# Fitting a nanobody to a helix and strand of ribosomal protein bS6

A protein surface that mixes charged, polar and nonpolar groups poses a chemical problem. Covering its hydrocarbon is generally favorable, but every carboxylate or backbone group that loses water along the way needs a new partner. The target here, the bacterial small ribosomal subunit protein bS6, presents such a surface where a helix turns through a short loop into a strand.

Target sequence: MNECVKACPWEGVRTLAKRQYEAILILNPNVTEEELGTVQERVLNQIAVRGGEVSRVDTWGRRRMFYPIKHSRDGHYVICHFVADAPAIKLIENNWRITDGLLRHLVVRLGDA

Starting nanobody (VHH) sequence: QVQLVETGGGLVQPGGSLRLSCTASGFSIEYRAMNWVRQAPGKGLEWLSGISGWIGTISYADSVKGRFTISRDNAKNTLYLQMNSLQPDDTAVYFCARSNSLLPTPDVSEFHYWGQGTQVTVSS

Backbone model:
């Protein structure tokens, strides 16, 4: 305790506050089950590699889209709950924008984790 | 904080079997790749097996394929390694390890989190 007359580096360093998020991920439904699984792994991996912690994944399956993309009226819906630092969200979404087989994503903050 | 704790090591006769467990805390093993690695006396680290996050795709090093089986129980947040037909050269400290990816890799330099290890000794 007396050795820390100056602020200890670790006492002054804080991780960014974690936030709870929900991602609605709409995948191309016109692929094989194997391909769909591969895209799901790739999409979830983008959360993981950015330090996100997935806590729940719900697969709603094939649903009609609220706002169809071009000629596609259906999507395969995956709902994911995860915790991440707020700056990581932009990085995750940037990678999702260029992910083949992911038609749309929407991330909503649910609260502090 | 991420913690990994291995249990189940011990002394076994050649040809015997052991089941190792790795209990994880601070994260869900369902959404991270999990790996088993061993280190024999005086040797380097040898990747043995991995299981991917979510889908659970399994891979094995050739040296253990057919004898070892990796599995997980997501509800207990526990990774397992069933080891059969053990021989003296399987004697090692066995570790569970994790990277930050959902995809397993045999490249042990990618593993940022390690358990303390559990000793497995195969001898008469």
């Amino acid at each position: 305790m007396n050795e820390c007359v100056k602020a200890c580096p670790w006492e002054g360093v804080r991780t960014l506050a974690k936030r709870q998020y929900e991602a609605i991920l709409i995948l191309n439904p016109n692929v094989t089950e194997e391909e769909l699984g591969t895209v799901q792994e790739r999409v979830l991996n983008q959360i993981a590699v950015r330090g996100g912690e997935v806590s729940r994944v719900d697969t709603w399956g094939r649903r009609r889209m609220f706002y169809p993309i071009k000629h596609s009226r259906d999507g395969h819906y995956v709902i994911c709950h995860f915790v991440a630092d707020a700056p990581a969200i932009k990085l995750i979404e940037n990678n999702w924008r260029i992910t083949d087989g992911l038609l749309r994503h929407l991330v909503v903050r649910l609260g502090d984790a | 904080q991420v913690q990994l704790v291995e249990t189940g090591g011990g002394l076994v006769q050649p040809g015997g079997s052991l089941r190792l467990s790795c209990t994880a805390s601070g994260f869900s093993i369902e959404y991270r790749a999990m790996n088993w690695v061993r280190q024999a006396p005086g040797k380097g680290l040898e990747w043995l097996s991995g299981i991917s996050g979510w889908i659970g795709t399994i891979s094995y090093a050739d040296s253990v394929k057919g004898r070892f089986t990796i599995s997980r129980d997501n509800a207990k947040n526990t990774l397992y390694l069933q080891m059969n037909s053990l021989q003296p050269d399987d004697t090692a400290v066995y570790f569970c390890a994790r990277s930050n990816s959902l995809l397993p890799t045999p490249d042990v330099s990618e593993f940022h989190y390690w358990g303390q290890g559990t000793q497995v000794t195969v001898s008469s």

All structures and binding changes here are computed by a model, not measured. Residues are numbered sequentially along each chain, without an antibody numbering scheme.

The starting nanobody uses all three binding loops. In CDR1, Tyr31 lies along the target's strand, while Arg32 reaches the end of the helix and target Glu53. In CDR2, Ser52, Trp54 and Ile55 gather around target Gln40 and Glu41. In CDR3, Ser101 and Leu102 meet target Asn45. Each mutant is made from the best design so far and compared with it.

## M34H

M34H makes predicted binding much weaker. Met34, in the binder's CDR1, has no steady contact with the target, and the histidine mutant cannot be placed on it with confidence. Contacts do not explain the loss. This position usually points into an antibody domain's core, so a polar ring may unsettle the loop's support.

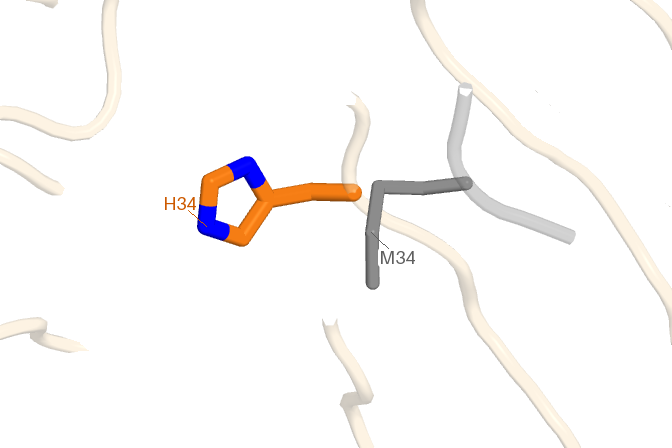
M34H is shown with the old side chain gray and the new one orange; target residues, blue in other close-ups, are too distant to be drawn. Each close-up shows one of several predicted models, with close polar atoms joined by dashes; only those that persist from model to model count as bonds in the text.

## S28D

For S28D, the predicted binding outlook is strongly negative. Ser28 in CDR1 only grazes target Glu53, and the mutant has no reliable bound arrangement. Aspartate plausibly brings a negative charge too near that glutamate.

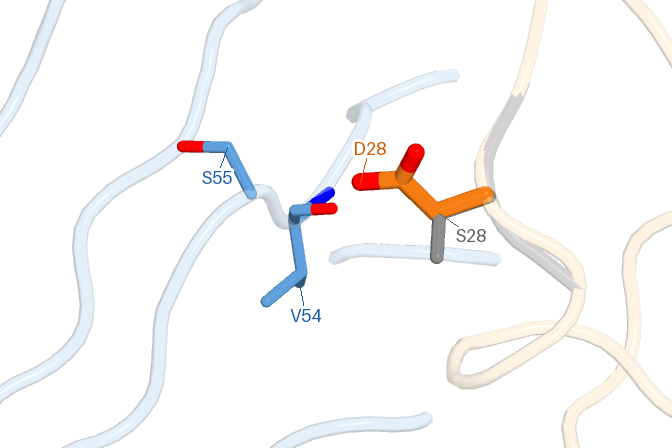
S28D, overlaid on the earlier design's pose, is shown with target Val54 and Ser55.

## Y31W and N100I

Relative to the best design so far, Y31W with N100I is predicted to disfavor complex formation. Binder Tyr31 rests against target Val54, Ser55 and Val57 and hydrogen-bonds to the Val57 backbone. Asn100 in CDR3 merely brushes target Ala48 and Val49. Tryptophan is bulkier than tyrosine and lacks its hydroxyl, which could spoil the fit, but the mutant's placement is uncertain and either mutation may be responsible.

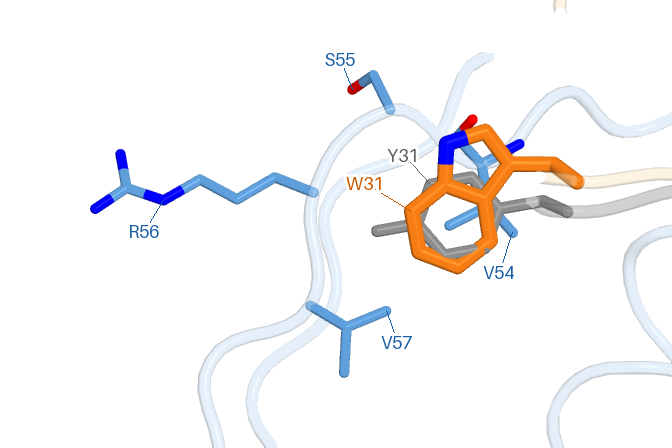
Y31W is shown beside target Val54, Ser55, Arg56 and Val57.

## R32H and L102Y

In silico, R32H with L102Y should lower affinity sharply. Binder Arg32 forms a salt bridge with target Glu53, while Leu102 in CDR3 sits against target Leu44 and Asn45. No convincing complex emerges for the mutant. A shorter, mostly neutral histidine could lose the charge pairing, and tyrosine could crowd the helix; this mutant cannot separate the two effects.

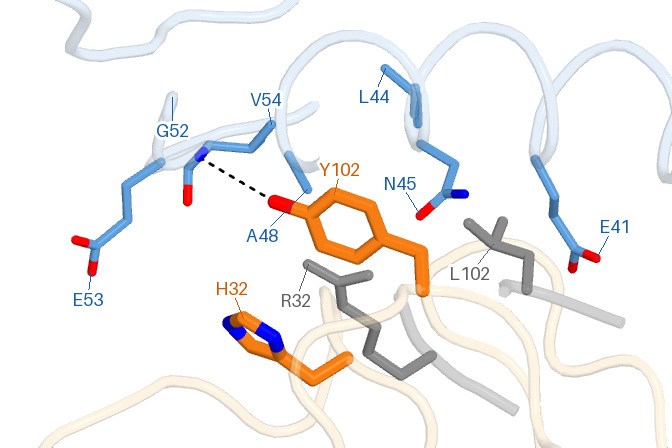
R32H and L102Y are shown with target residues including Leu44, Asn45, Ala48, Gly52 and Glu53.

## I55E

Introduce I55E and the result is a steep decline in predicted binding. Ile55 in CDR2 covers target Gly37 and Glu41, whereas the glutamate mutant finds no dependable position. Repulsion between the new carboxylate and target Glu41 is a likely cause.

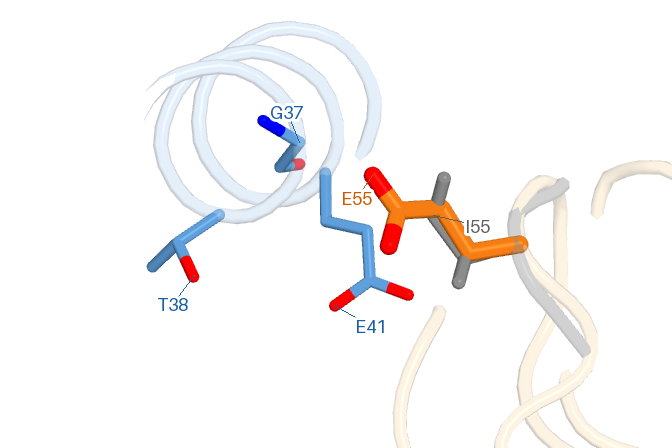
I55E, overlaid on the earlier design's pose, is shown with target Gly37, Thr38 and Glu41.

## V108L

One would expect the V108L mutant to bind about as tightly as the best design so far. Neither valine nor leucine at this CDR3 position makes a lasting contact with the target, so the extra carbon apparently has little to act on. Valine stays.

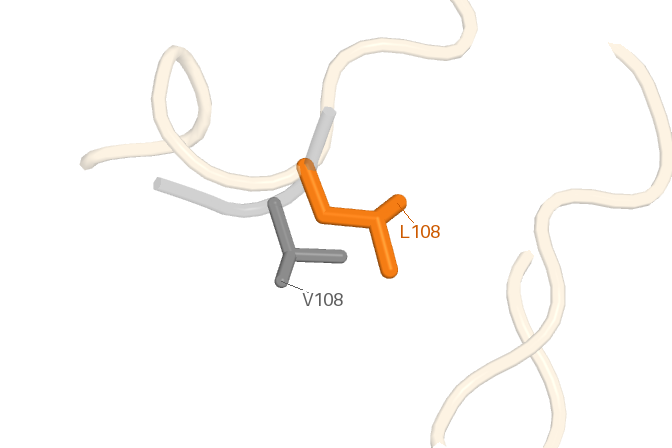
V108L is shown with no target residue near enough to draw.

## W54L

W54L makes predicted binding weaker. Trp54 in CDR2 hydrogen-bonds to target Gln40 and spans Leu44 on the helix and Val57 on the strand. The mutant's contacts cannot be assigned confidently, but leucine offers neither a side-chain hydrogen bond donor nor a broad ring, which may account for the loss.

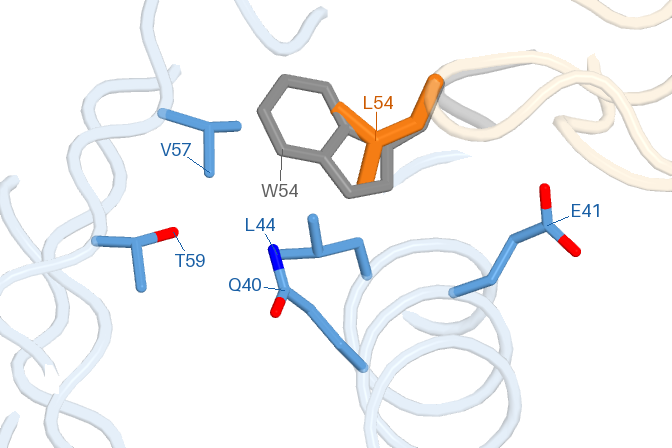
W54L is shown among target Gln40, Glu41, Leu44, Val57 and Thr59.

## R32H

The computed binding outlook for R32H alone is strongly negative. Besides pairing with target Glu53, binder Arg32 leans on target Ala48 and hydrogen-bonds to the backbones of Ala48 and Gly52. With histidine, the model settles on no clear complex. Arginine's reach and multiple donors probably suit the end of a helix, where carbonyls lack partners. R32H is thus damaging without L102Y, whose own effect remains unknown.

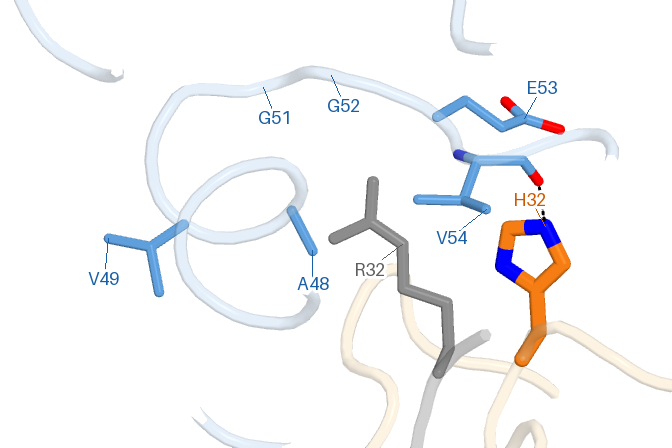
R32H is shown with target Ala48, Val49, Gly51, Gly52, Glu53 and Val54.

## Y31M

Compared with the best design so far, Y31M seems in the model to strongly disfavor complex formation. Binder Tyr31 provides both packing and a hydrogen bond along the target's strand, while the methionine mutant has no trustworthy placement. A flexible nonpolar chain appears to be a poor substitute for a flat ring bearing a hydroxyl.

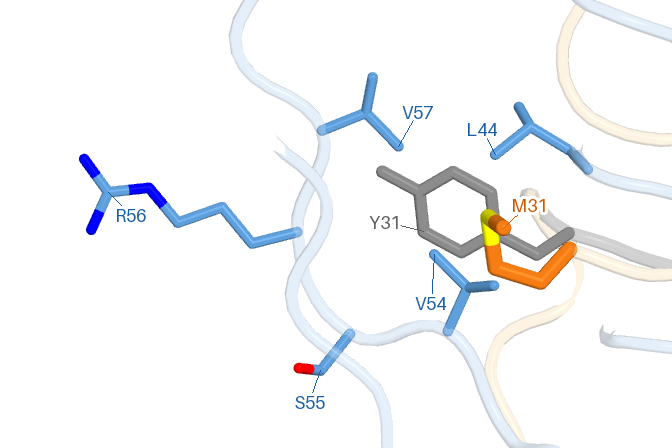
Y31M, overlaid on the earlier design's pose, is shown with target Leu44 and Val54 through Val57.

## Y31K and S52P

In silico, Y31K with S52P should lower affinity. The pair removes the binder's ring from the target's strand and also the CDR2 serine that hydrogen-bonds to target Glu41. Proline may additionally constrain the loop. The new contacts are unresolved, and the loss cannot be assigned to either mutation.

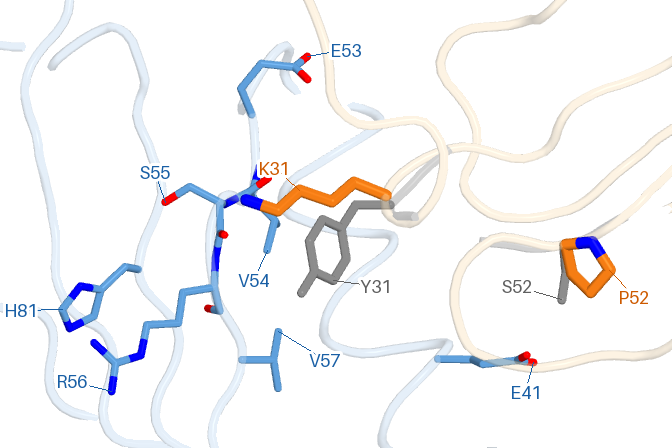
Y31K and S52P, overlaid on the earlier design's pose, are shown with target Glu41, Glu53 through Val57, and His81.

## I55K

Introduce I55K and predicted binding improves. Binder Ile55 touches target Gly37 and Glu41; lysine lies against Glu41 alone. Binder Trp54 and Leu102 also gain packing against Glu41, although Tyr31 loses its hydrogen bond to the target's Val57 backbone.

Lysine combines a hydrocarbon stem with a positive tip. Given the opposite outcome with glutamate, charge complementarity is a reasonable inference, even though no salt bridge is modelled here. I55K is carried forward.

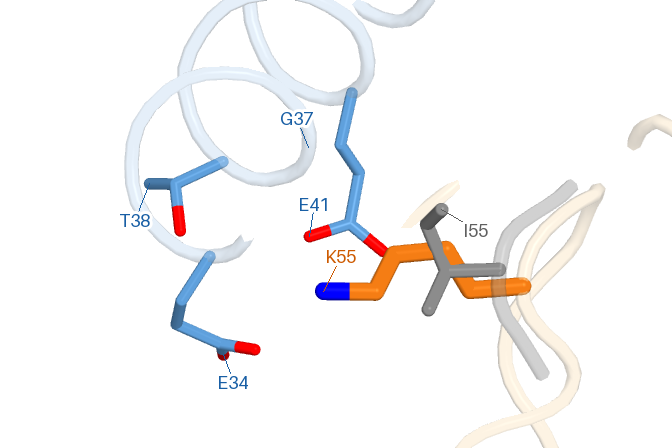
I55K is shown with target Glu34, Gly37, Thr38 and Glu41.

## P104I

One would expect the P104I mutant to bind more tightly than the best design so far. Neither proline nor isoleucine at this CDR3 position steadily touches the target, so contacts leave the gain unexplained. Removing proline's backbone restriction might let the loop settle differently. P104I is kept alongside I55K.

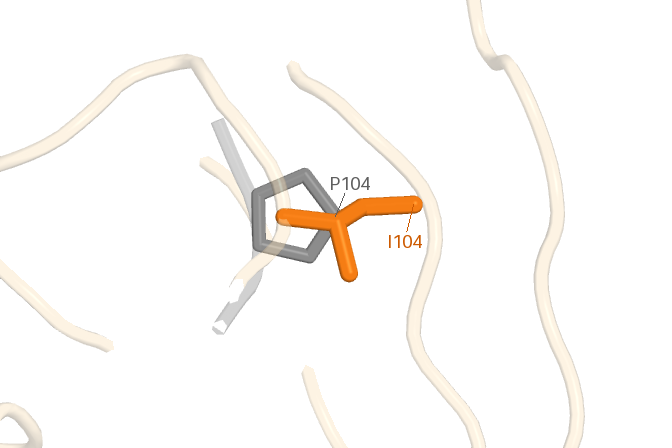
P104I is shown with no target residue within drawing distance.

## W54L in the I55K, P104I background

In this background, W54L makes predicted binding much weaker. Binder Trp54 now rests on target Gln40, Glu41 and Leu44, whereas leucine contacts only Val57. Binder Lys55 gains a backbone hydrogen bond to target Glu41, but binder Arg32 loses its packing and hydrogen bond with target Ala48, and binder Leu103 parts from Glu41. These losses in other loops suggest that the large ring helps seat the whole nanobody on the helix. Tryptophan stays.

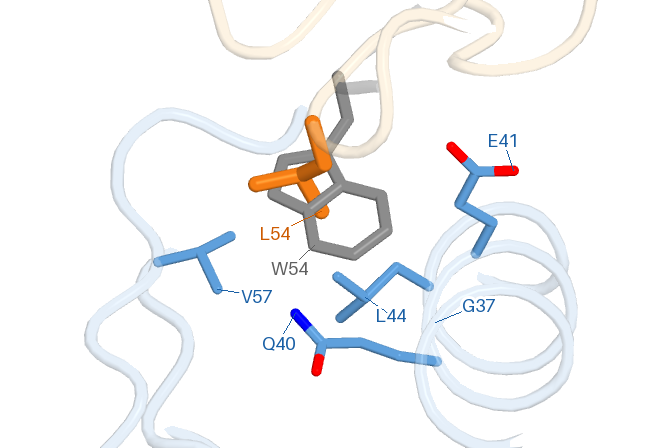
W54L is shown with target Gly37, Gln40, Glu41, Leu44 and Val57.

## L102H

For L102H, the predicted binding outlook is strongly negative. Binder Leu102 nestles against target Glu41, Leu44 and Asn45, and its backbone hydrogen-bonds to Asn45. The mutant yields no well-defined complex. A rigid, polar ring probably fits this patch less well than leucine, a reading also compatible with the earlier mutant containing L102Y.

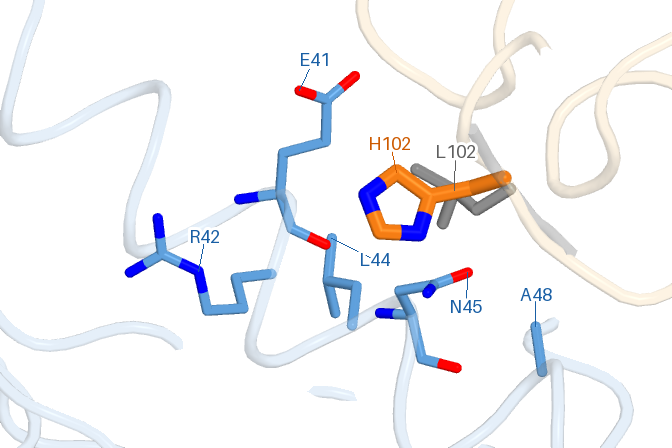
L102H, overlaid on the earlier design's pose, is shown with target Glu41, Arg42, Leu44, Asn45 and Ala48.

## S28T and H112D

Relative to the best design so far, S28T with H112D is predicted to favor complex formation. Binder Ser28 grazes target Glu53, and threonine instead brushes Val54 and Ser55. Position 112 in CDR3 has no steady target contact before or after.

The clearer changes lie elsewhere. Binder Arg98 gains a salt bridge with target Glu53, and binder Trp54 and Lys55 settle against target Gly37, while binder Ser101 loses its hydrogen bond to target Asn45. This suggests a small repositioning, for which neither mutation can be credited alone. Both are carried forward.

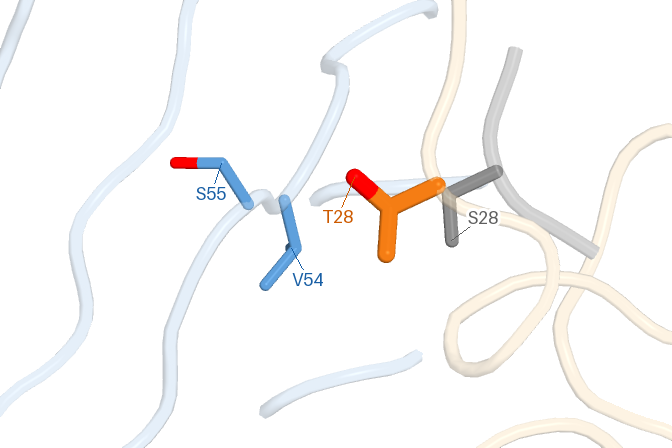
S28T is shown beside target Val54 and Ser55.

## S52Y and R98K

In silico, S52Y with R98K should lower affinity greatly. Binder Ser52 now only skims target Glu41, while Arg98 in CDR3 pairs with target Glu53. The mutant's binding geometry is uncertain. Tyrosine could crowd CDR2, or lysine, though still positive, could lack arginine's reach and hydrogen-bonding pattern.

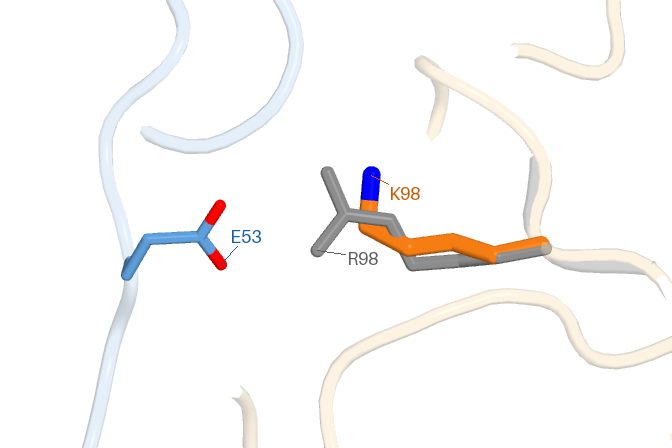
R98K, overlaid on the earlier design's pose, is shown with target Glu53.

## K55E

Introduce K55E and predicted binding falls steeply. Binder Lys55 lies against target Gly37 and Glu41, and reversing its charge leaves no reliable complex. Glutamate fares poorly here whether it replaces isoleucine or lysine, which strengthens the case for repulsion by Glu41.

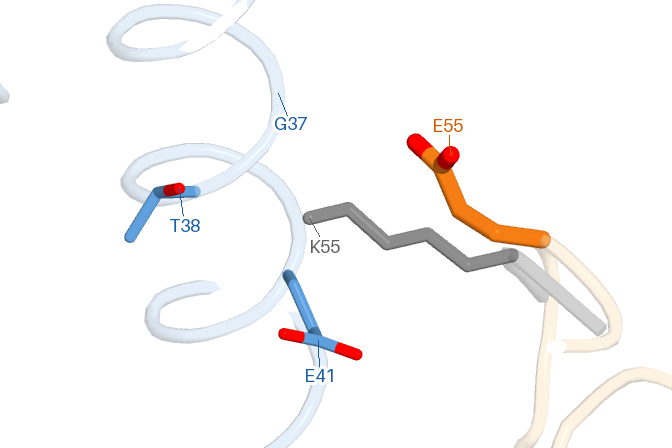
K55E, overlaid on the earlier design's pose, is shown with target Gly37, Thr38 and Glu41.

## G53R

One would expect the G53R mutant to bind far more weakly than the best design so far. Gly53 in CDR2 makes only glancing contact with target Glu41, and the arginine mutant cannot be positioned confidently. The loop may need glycine's small size or backbone freedom to present neighboring Trp54, whatever attraction a positive charge might offer.

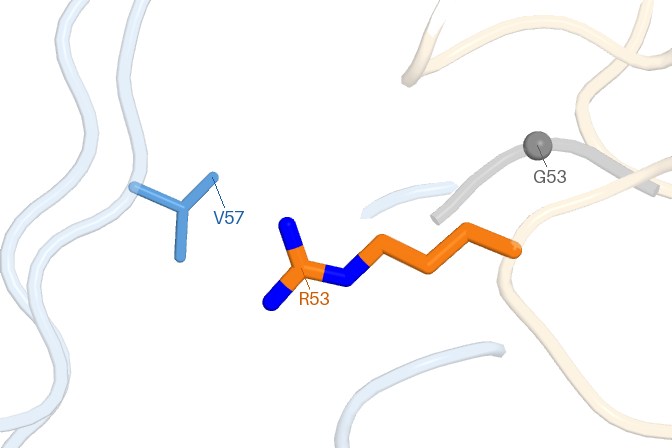
G53R, overlaid on the earlier design's pose, is shown with target Val57.

## The design with S28T, I55K, P104I and H112D

The best design overall carries these four mutations. Its predicted binding ranks far above that of the start, and its interface is modelled with confidence.

Final sequence: QVQLVETGGGLVQPGGSLRLSCTASGFTIEYRAMNWVRQAPGKGLEWLSGISGWKGTISYADSVKGRFTISRDNAKNTLYLQMNSLQPDDTAVYFCARSNSLLITPDVSEFDYWGQGTQVTVSS

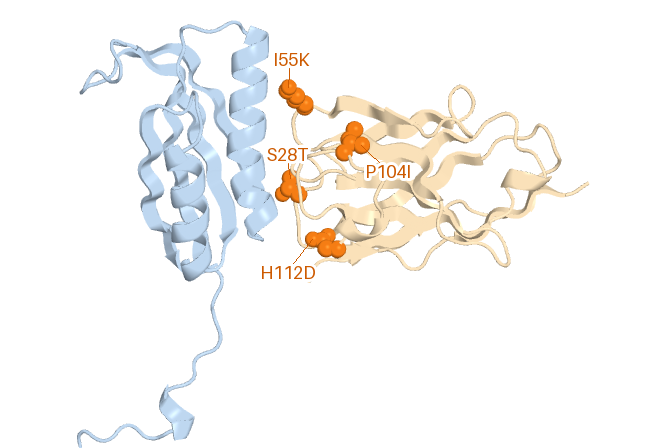
The whole final complex is shown with the target pale blue, the binder pale orange, and the side chains that differ from the start as orange spheres.

## What bS6 wants from a binder

Along the target's strand, the predictions favor tyrosine at binder position 31. In the final complex it covers target Val54 through Val57 and again hydrogen-bonds to the Val57 backbone. Nearby they favor arginine at binder position 32, which engages target Glu53 and the backbones of Ala48 and Gly52. Binder Arg98 also pairs with Glu53, though its contribution is not isolated.

Along the helix, they favor the broad ring of binder Trp54 and the aliphatic side chain of Leu102, both against target Leu44, with binder Leu103 covering target Glu41 and Asn45. At binder position 55, facing Glu41, lysine ranks above isoleucine, and glutamate far below both.

The predictions argue against acidic side chains at binder positions 28 and 55, against trading the rings at 31 and 54 for nonaromatic chains, and against histidine at 32 or 102. They also favor keeping binder Met34 and Gly53 and choosing isoleucine over proline at 104, positions that scarcely meet the target, if at all, but may shape the loops that do.